# Editing an antibody Fv against a Gordonia DUF3263 domain-containing protein

Target sequence: MAERVDWSRERGAMLAFAMHWAPYGGGDPEDIWITFGISARTYFLRLQALLNQALPAGVDDDTWRRLQQLCADRLTTDPEVA

Starting Fv: VH: QVQLQESGPGLVKPSETLSLTCTVSGGSISSSVSGWGWIRQPPGKGLEWIGSIDSDGSARYNPSLKSRVTISVDTSKNQFSLKMNSMTAADTAVYYCARHGVELSPSGRPFSGFFLAYWGQGTLVTVSS VL: QSALTQPPSVSGAPGQRVAISCTGSSANIGAGYRVHWYQQLPRTAPKLLIYGNSNRPSGVPDRFSGSQSGTSASLVITGLQPEDEADYFCQSYDRSLRLPVFGTGTKVTVL

The site on this Gordonia protein was mostly helical. It included target residues R9 to W21, a stretch from P29 to F36, a loop from G37 to S39, and a helix bearing T42, L45 and R46.

Numbering is sequential along each chain. Binder residues are marked VH or VL, and unmarked residues belong to the target. All structures and outcomes here were predicted by computation, and none was tested experimentally.

## Design 1: VH G to D at position 35 and R to F at position 60

Following these edits, predicted binding fell far below that of the starting Fv. VH G35 had made a backbone hydrogen bond with F36, while VH R60 had formed a salt bridge with E30 and rested against W33. The variant could not be placed reliably, so crowding and the loss of a charge pair were only possible explanations.

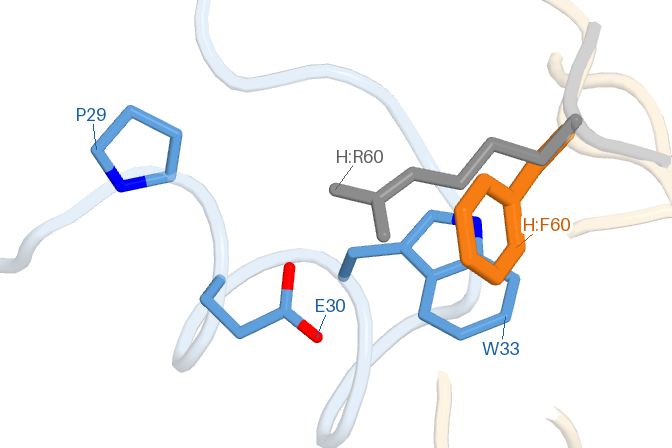
VH R to F at position 60, overlaid on the earlier pose near E30 and W33, with the old side chain gray, the new orange and target residues blue. Each close-up shows one of several predicted models, with close polar atoms joined by dashes; the description keeps to bonds found in a majority of the models.

## Design 2: VH V to I at position 33 and G to D at position 108

This variant was predicted to bind better and became the running best. VH V33 had touched E10, M14 and F36; isoleucine, one carbon larger, kept the first two and exchanged F36 for R46. VH G108 had grazed H20, and aspartate found no lasting partner. Better packing by isoleucine was plausible, but neither edit was tested alone.

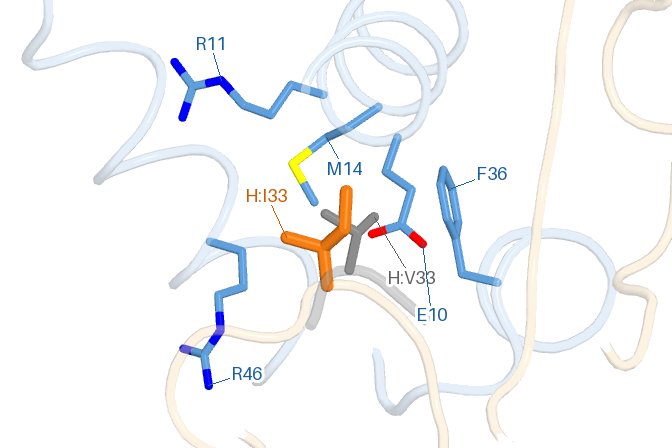
VH V to I at position 33, among E10, M14, F36 and R46.

## Design 3: VH I to H at position 33 and G to V at position 35

The variant was dropped, with far worse predicted binding. VH H33 hydrogen-bonded to E10 and touched V5 but left M14 and R46, while VH V35 pressed against G37. The binder shifted, and VH D54 lost its bonds to S39. Either the polar ring or the added bulk beside the target loop may have displaced it.

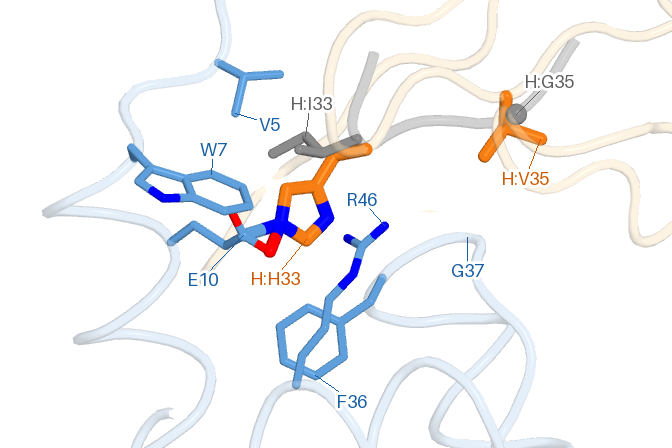
VH I to H at position 33 and G to V at position 35 near E10 and G37, with the old binder overlaid on the new pose.

## Design 4: VH L to R at position 104 and VL Y to F at position 33

Applied to the running best, these edits were predicted to be detrimental. VH L104 had nestled against A13, A16 and F17, whereas arginine only brushed the alanines. VL F33 kept tyrosine's contact with I34. The likelier cost was placing a charge on a nonpolar patch.

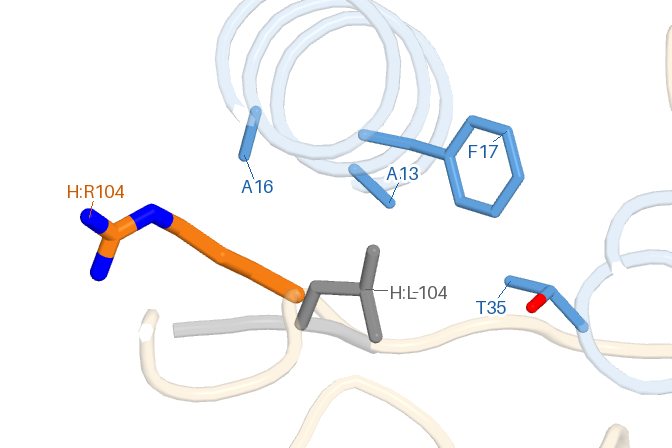
VH L to R at position 104, beside A13, A16 and F17.

## Design 5: VH P to I at position 110 and F to R at position 114

After these edits, the modelled complex showed greatly impaired binding. VH I110 touched H20 as proline had. VH R114 kept phenylalanine's W33 contact and backbone bond to I34, but the pose moved and bonds to S39 and R46 disappeared elsewhere. Charged arginine was probably a poor substitute for an aromatic ring on this hydrophobic surface.

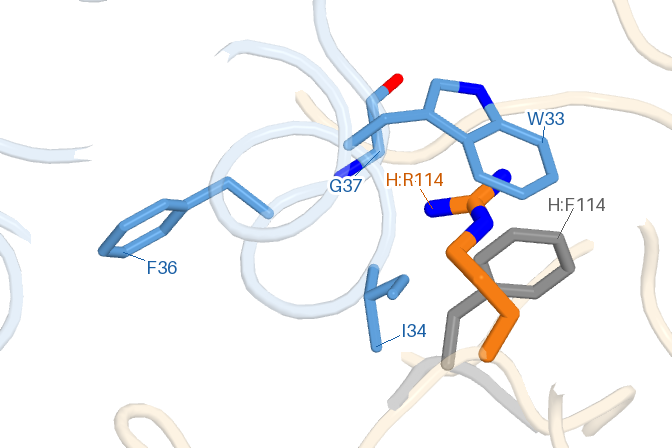
VH F to R at position 114 near W33 and I34, with the old binder overlaid on the new pose.

## Design 6: VH S to A at position 32 and I to L at position 33

This variant was expected to bind about the same and was not retained. VH A32 lost serine's backbone bond to R46, while VH L33 kept isoleucine's partners and added R11. That surface seemed to tolerate a differently branched hydrophobic side chain.

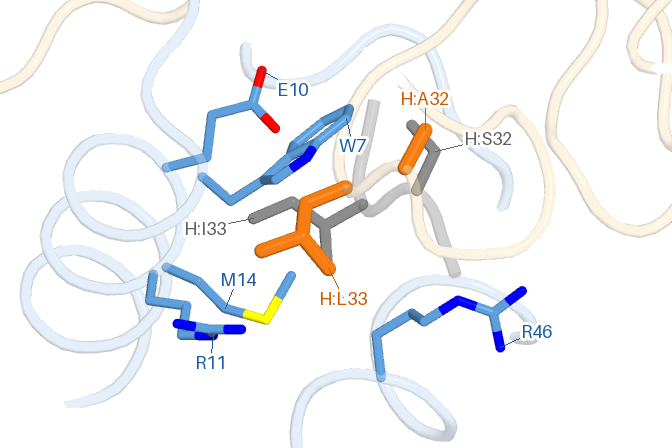
VH I to L at position 33 and S to A at position 32, near E10, M14 and R46.

## Design 7: VH I to F at position 33 and R to S at position 109

The pair brought no predicted gain or loss, and the running best stood. VH F33 likewise added R11 to the contacts with E10, M14 and R46, suggesting room for a ring but little reward. Neither residue at VH position 109 engaged the target consistently.

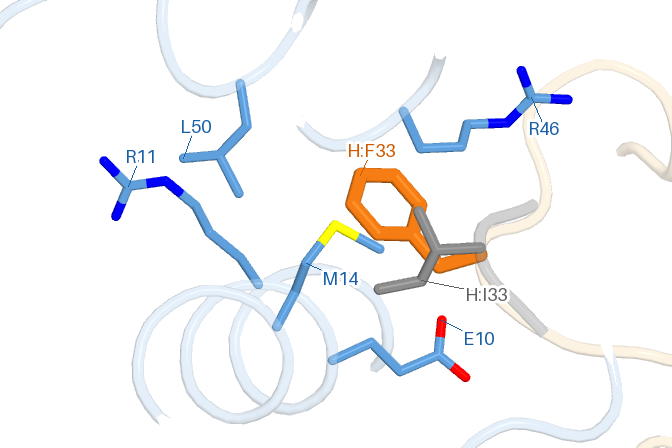
VH I to F at position 33, among E10, R11, M14 and R46.

## Design 8: VH S to A at position 52 and F to R at position 114

These edits were predicted to be severely detrimental. VH S52 and VH F114 had both lain against W33, and no dependable pose emerged without them. A second large loss involving VH R114 strengthened the suspicion that this position needed a nonpolar side chain.

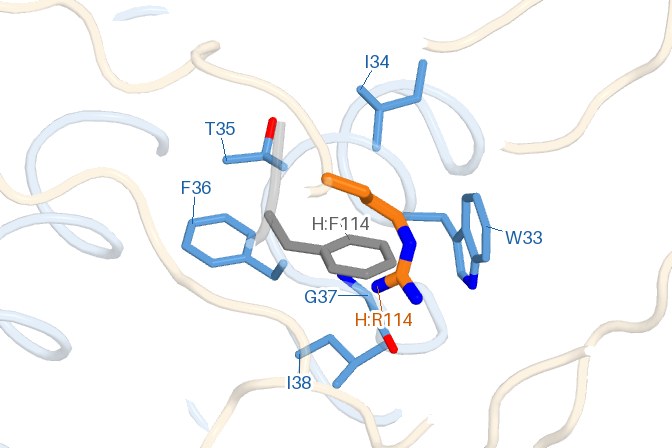
VH F to R at position 114, with W33, I34 and F36.

## Design 9: VH D to G at position 54 and D to S at position 56

Following these edits, computed binding was greatly impaired. VH D54 had touched I38 and hydrogen-bonded to T42 and to both the backbone and side chain of S39; VH D56 had also bonded to T42. The new pose was uncertain, but glycine had no side chain with which to sustain such a network.

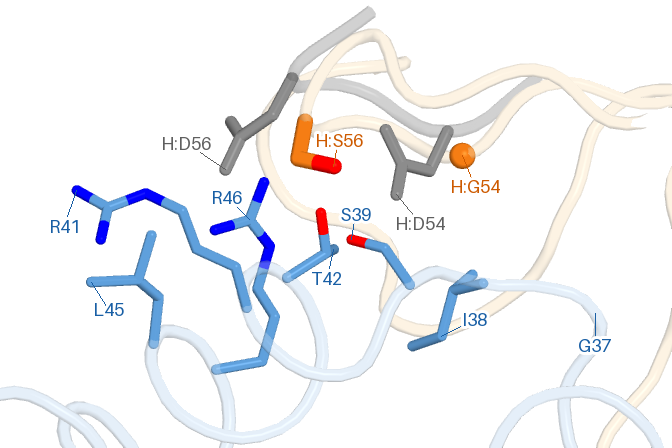
VH D to G at position 54 and D to S at position 56, overlaid on the earlier pose near S39 and T42.

## Design 10: VH D to E at position 56 and VL R to K at position 98

This variant was predicted to bind better, and both edits were carried forward. VH E56 traded aspartate's hydrogen bond to T42 for packing against T42 and L45 and a salt bridge with R46. VL K98 lost arginine's salt bridge with E30. The reach of glutamate's extra methylene group probably outweighed that loss.

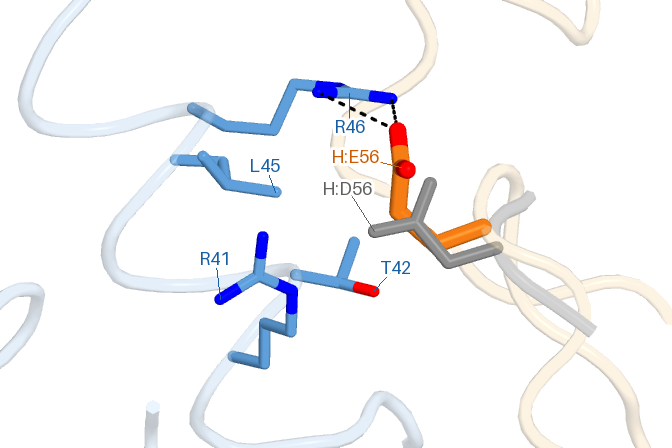
VH D to E at position 56, beside T42, L45 and R46.

## Design 11: VH I to V at position 33 and VL K to R at position 98

These reversions gave no clear predicted gain or loss and were set aside. VH V33 kept E10 and M14 but lost R11 and R46, while VL R98 recovered the E30 salt bridge. The effects may have cancelled or both been small; either way, VH E56 remained the likelier source of the preceding gain.

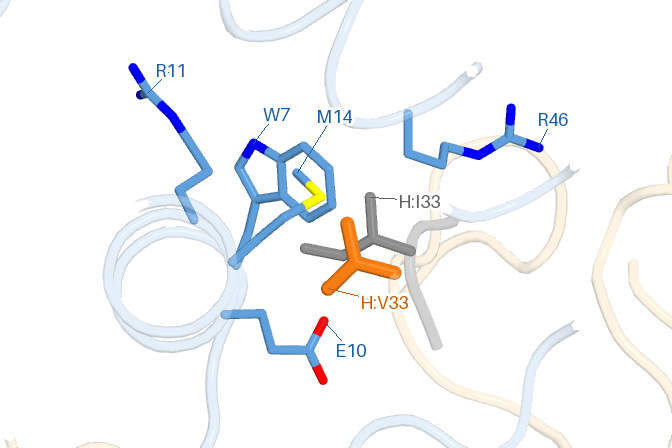
VH I to V at position 33, among E10, R11, M14 and R46.

## Design 12: VH H to K at position 100 and VL P to Y at position 100

In this binder, the pair was predicted to be strongly detrimental. VH H100 had touched G37; lysine added T35 and F36, bonding to the T35 backbone. VL Y100 packed against and hydrogen-bonded to W33, which proline had scarcely reached. These added contacts did not explain the loss, although burying a charge or removing a rigid proline can be costly.

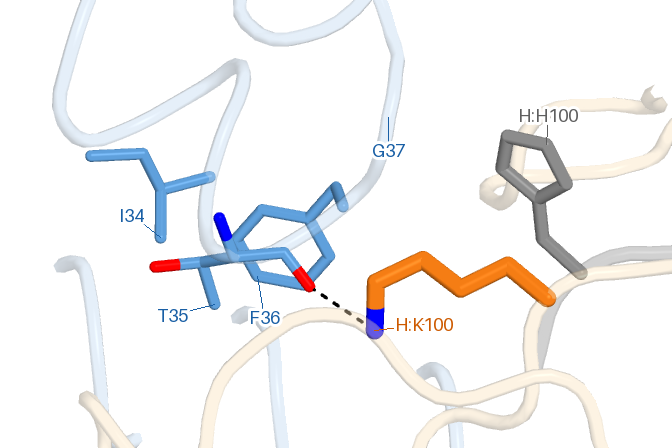
VH H to K at position 100, beside T35, F36 and G37.

## Design 13: VH D to E at position 54 and Y to G at position 118

With these edits, the complex showed impaired predicted binding. VH E54 kept all of aspartate's contacts, but VH S30 lost its bond to R46 and VH E56 left L45. The longer acid may have nudged its neighbours. VH position 118 had no stable target contact before or after, though glycine could have loosened its loop.

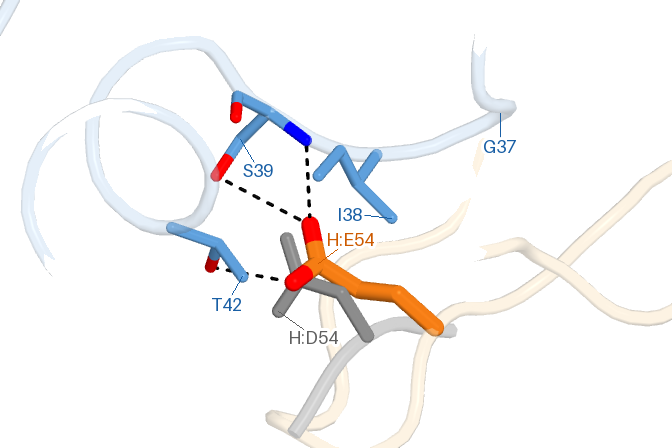
VH D to E at position 54, beside I38, S39 and T42.

## Design 14: VH G to N at position 35 and D to E at position 54

This variant was expected to bind worse. VH N35 bonded to the backbone of G37, which glycine had only skimmed, and VH E54 again preserved the local network. The same R46 and L45 contacts vanished, along with the bond from VH S55 to R46. The repetition suggested that glutamate was too long here.

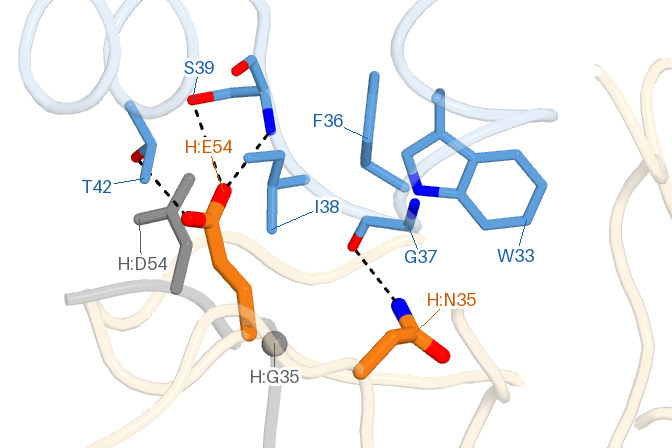
VH D to E at position 54 and G to N at position 35, near G37, S39 and T42.

## Design 15: VH S to N at position 32 and D to S at position 54

The variant was discarded, its predicted binding far worse. VH N32 kept the backbone bond to R46. VH S54 still touched I38 but made none of aspartate's bonds to S39 and T42, suggesting that a short hydroxyl side chain could not replace the carboxylate.

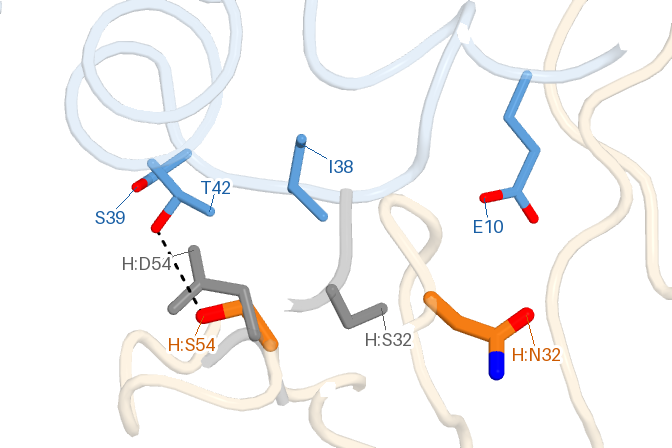
VH D to S at position 54 and S to N at position 32, with E10, I38, S39 and T42.

## Design 16: VH D to N at position 54 and S to G at position 58

These edits were predicted to be highly detrimental, and no trustworthy pose emerged. VH S58 had only grazed S39, whereas VH D54 had bonded to it. Because asparagine matches aspartate in size, the result hinted that charge or a second hydrogen-bond acceptor mattered, though the new glycine may have contributed.

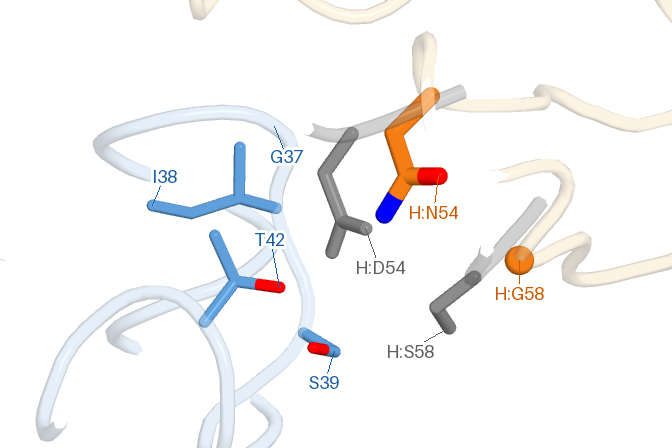
VH D to N at position 54 and S to G at position 58, near I38, S39 and T42.

## Design 17: VH S to G at position 55 and VL Y to D at position 33

Following these edits, predicted binding improved, and both were kept. VH G55 gave up serine's hydrogen bond to R46, and VL D33 lost tyrosine's contact with I34. Elsewhere, VH E56 gained packing against R46, and VH F111 against A16 and F17. The direct losses did not explain the gain, but the smaller residues may have let nearby loops settle.

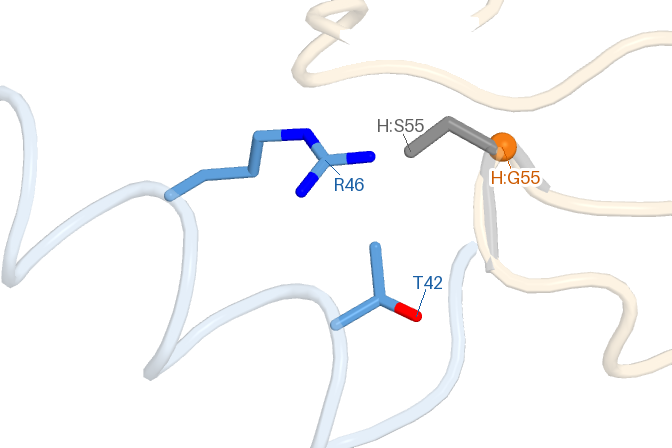
VH S to G at position 55, beside T42 and R46.

## What the target wanted from a binder

Design 17 was the overall best, predicted to bind far better than the start. It carried VH I33, G55, E56 and D108, together with VL D33 and K98.

Final Fv: VH: QVQLQESGPGLVKPSETLSLTCTVSGGSISSSISGWGWIRQPPGKGLEWIGSIDGEGSARYNPSLKSRVTISVDTSKNQFSLKMNSMTAADTAVYYCARHGVELSPSDRPFSGFFLAYWGQGTLVTVSS VL: QSALTQPPSVSGAPGQRVAISCTGSSANIGAGDRVHWYQQLPRTAPKLLIYGNSNRPSGVPDRFSGSQSGTSASLVITGLQPEDEADYFCQSYDRSLKLPVFGTGTKVTVL

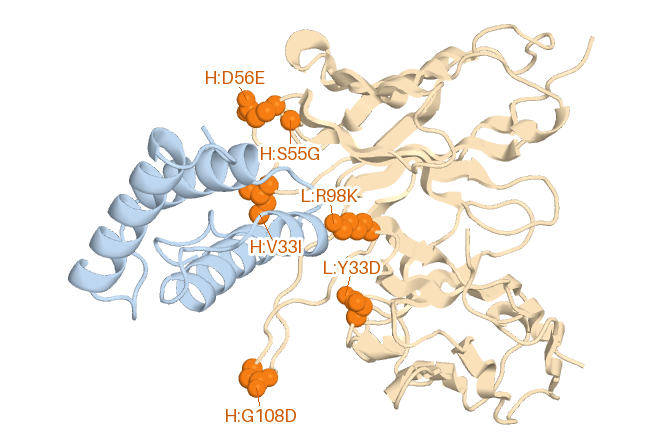
The final complex, with the target pale blue, the binder pale orange and side chains that differ from the start as orange spheres.

The predictions favored a short acid at VH position 54, bonded to S39 and T42, and a longer acid at VH position 56, reaching R46. They also favored nonpolar side chains at VH position 33 against M14, where several sizes served, at VH L104 against A13, and at VH F114 against W33 and I34. VH G35 lay close to the target backbone, while salt bridges such as those from VH R60 to E30 and VH R99 to E10 supported the modelled interface.

Because every edit came paired, these assignments remained inferences. On that evidence, the predictions favored leaving VH D54 intact, adding no side chain at VH position 35, keeping arginine off the hydrophobic patches, and avoiding the combination of VH K100 and VL Y100 despite its extra contacts.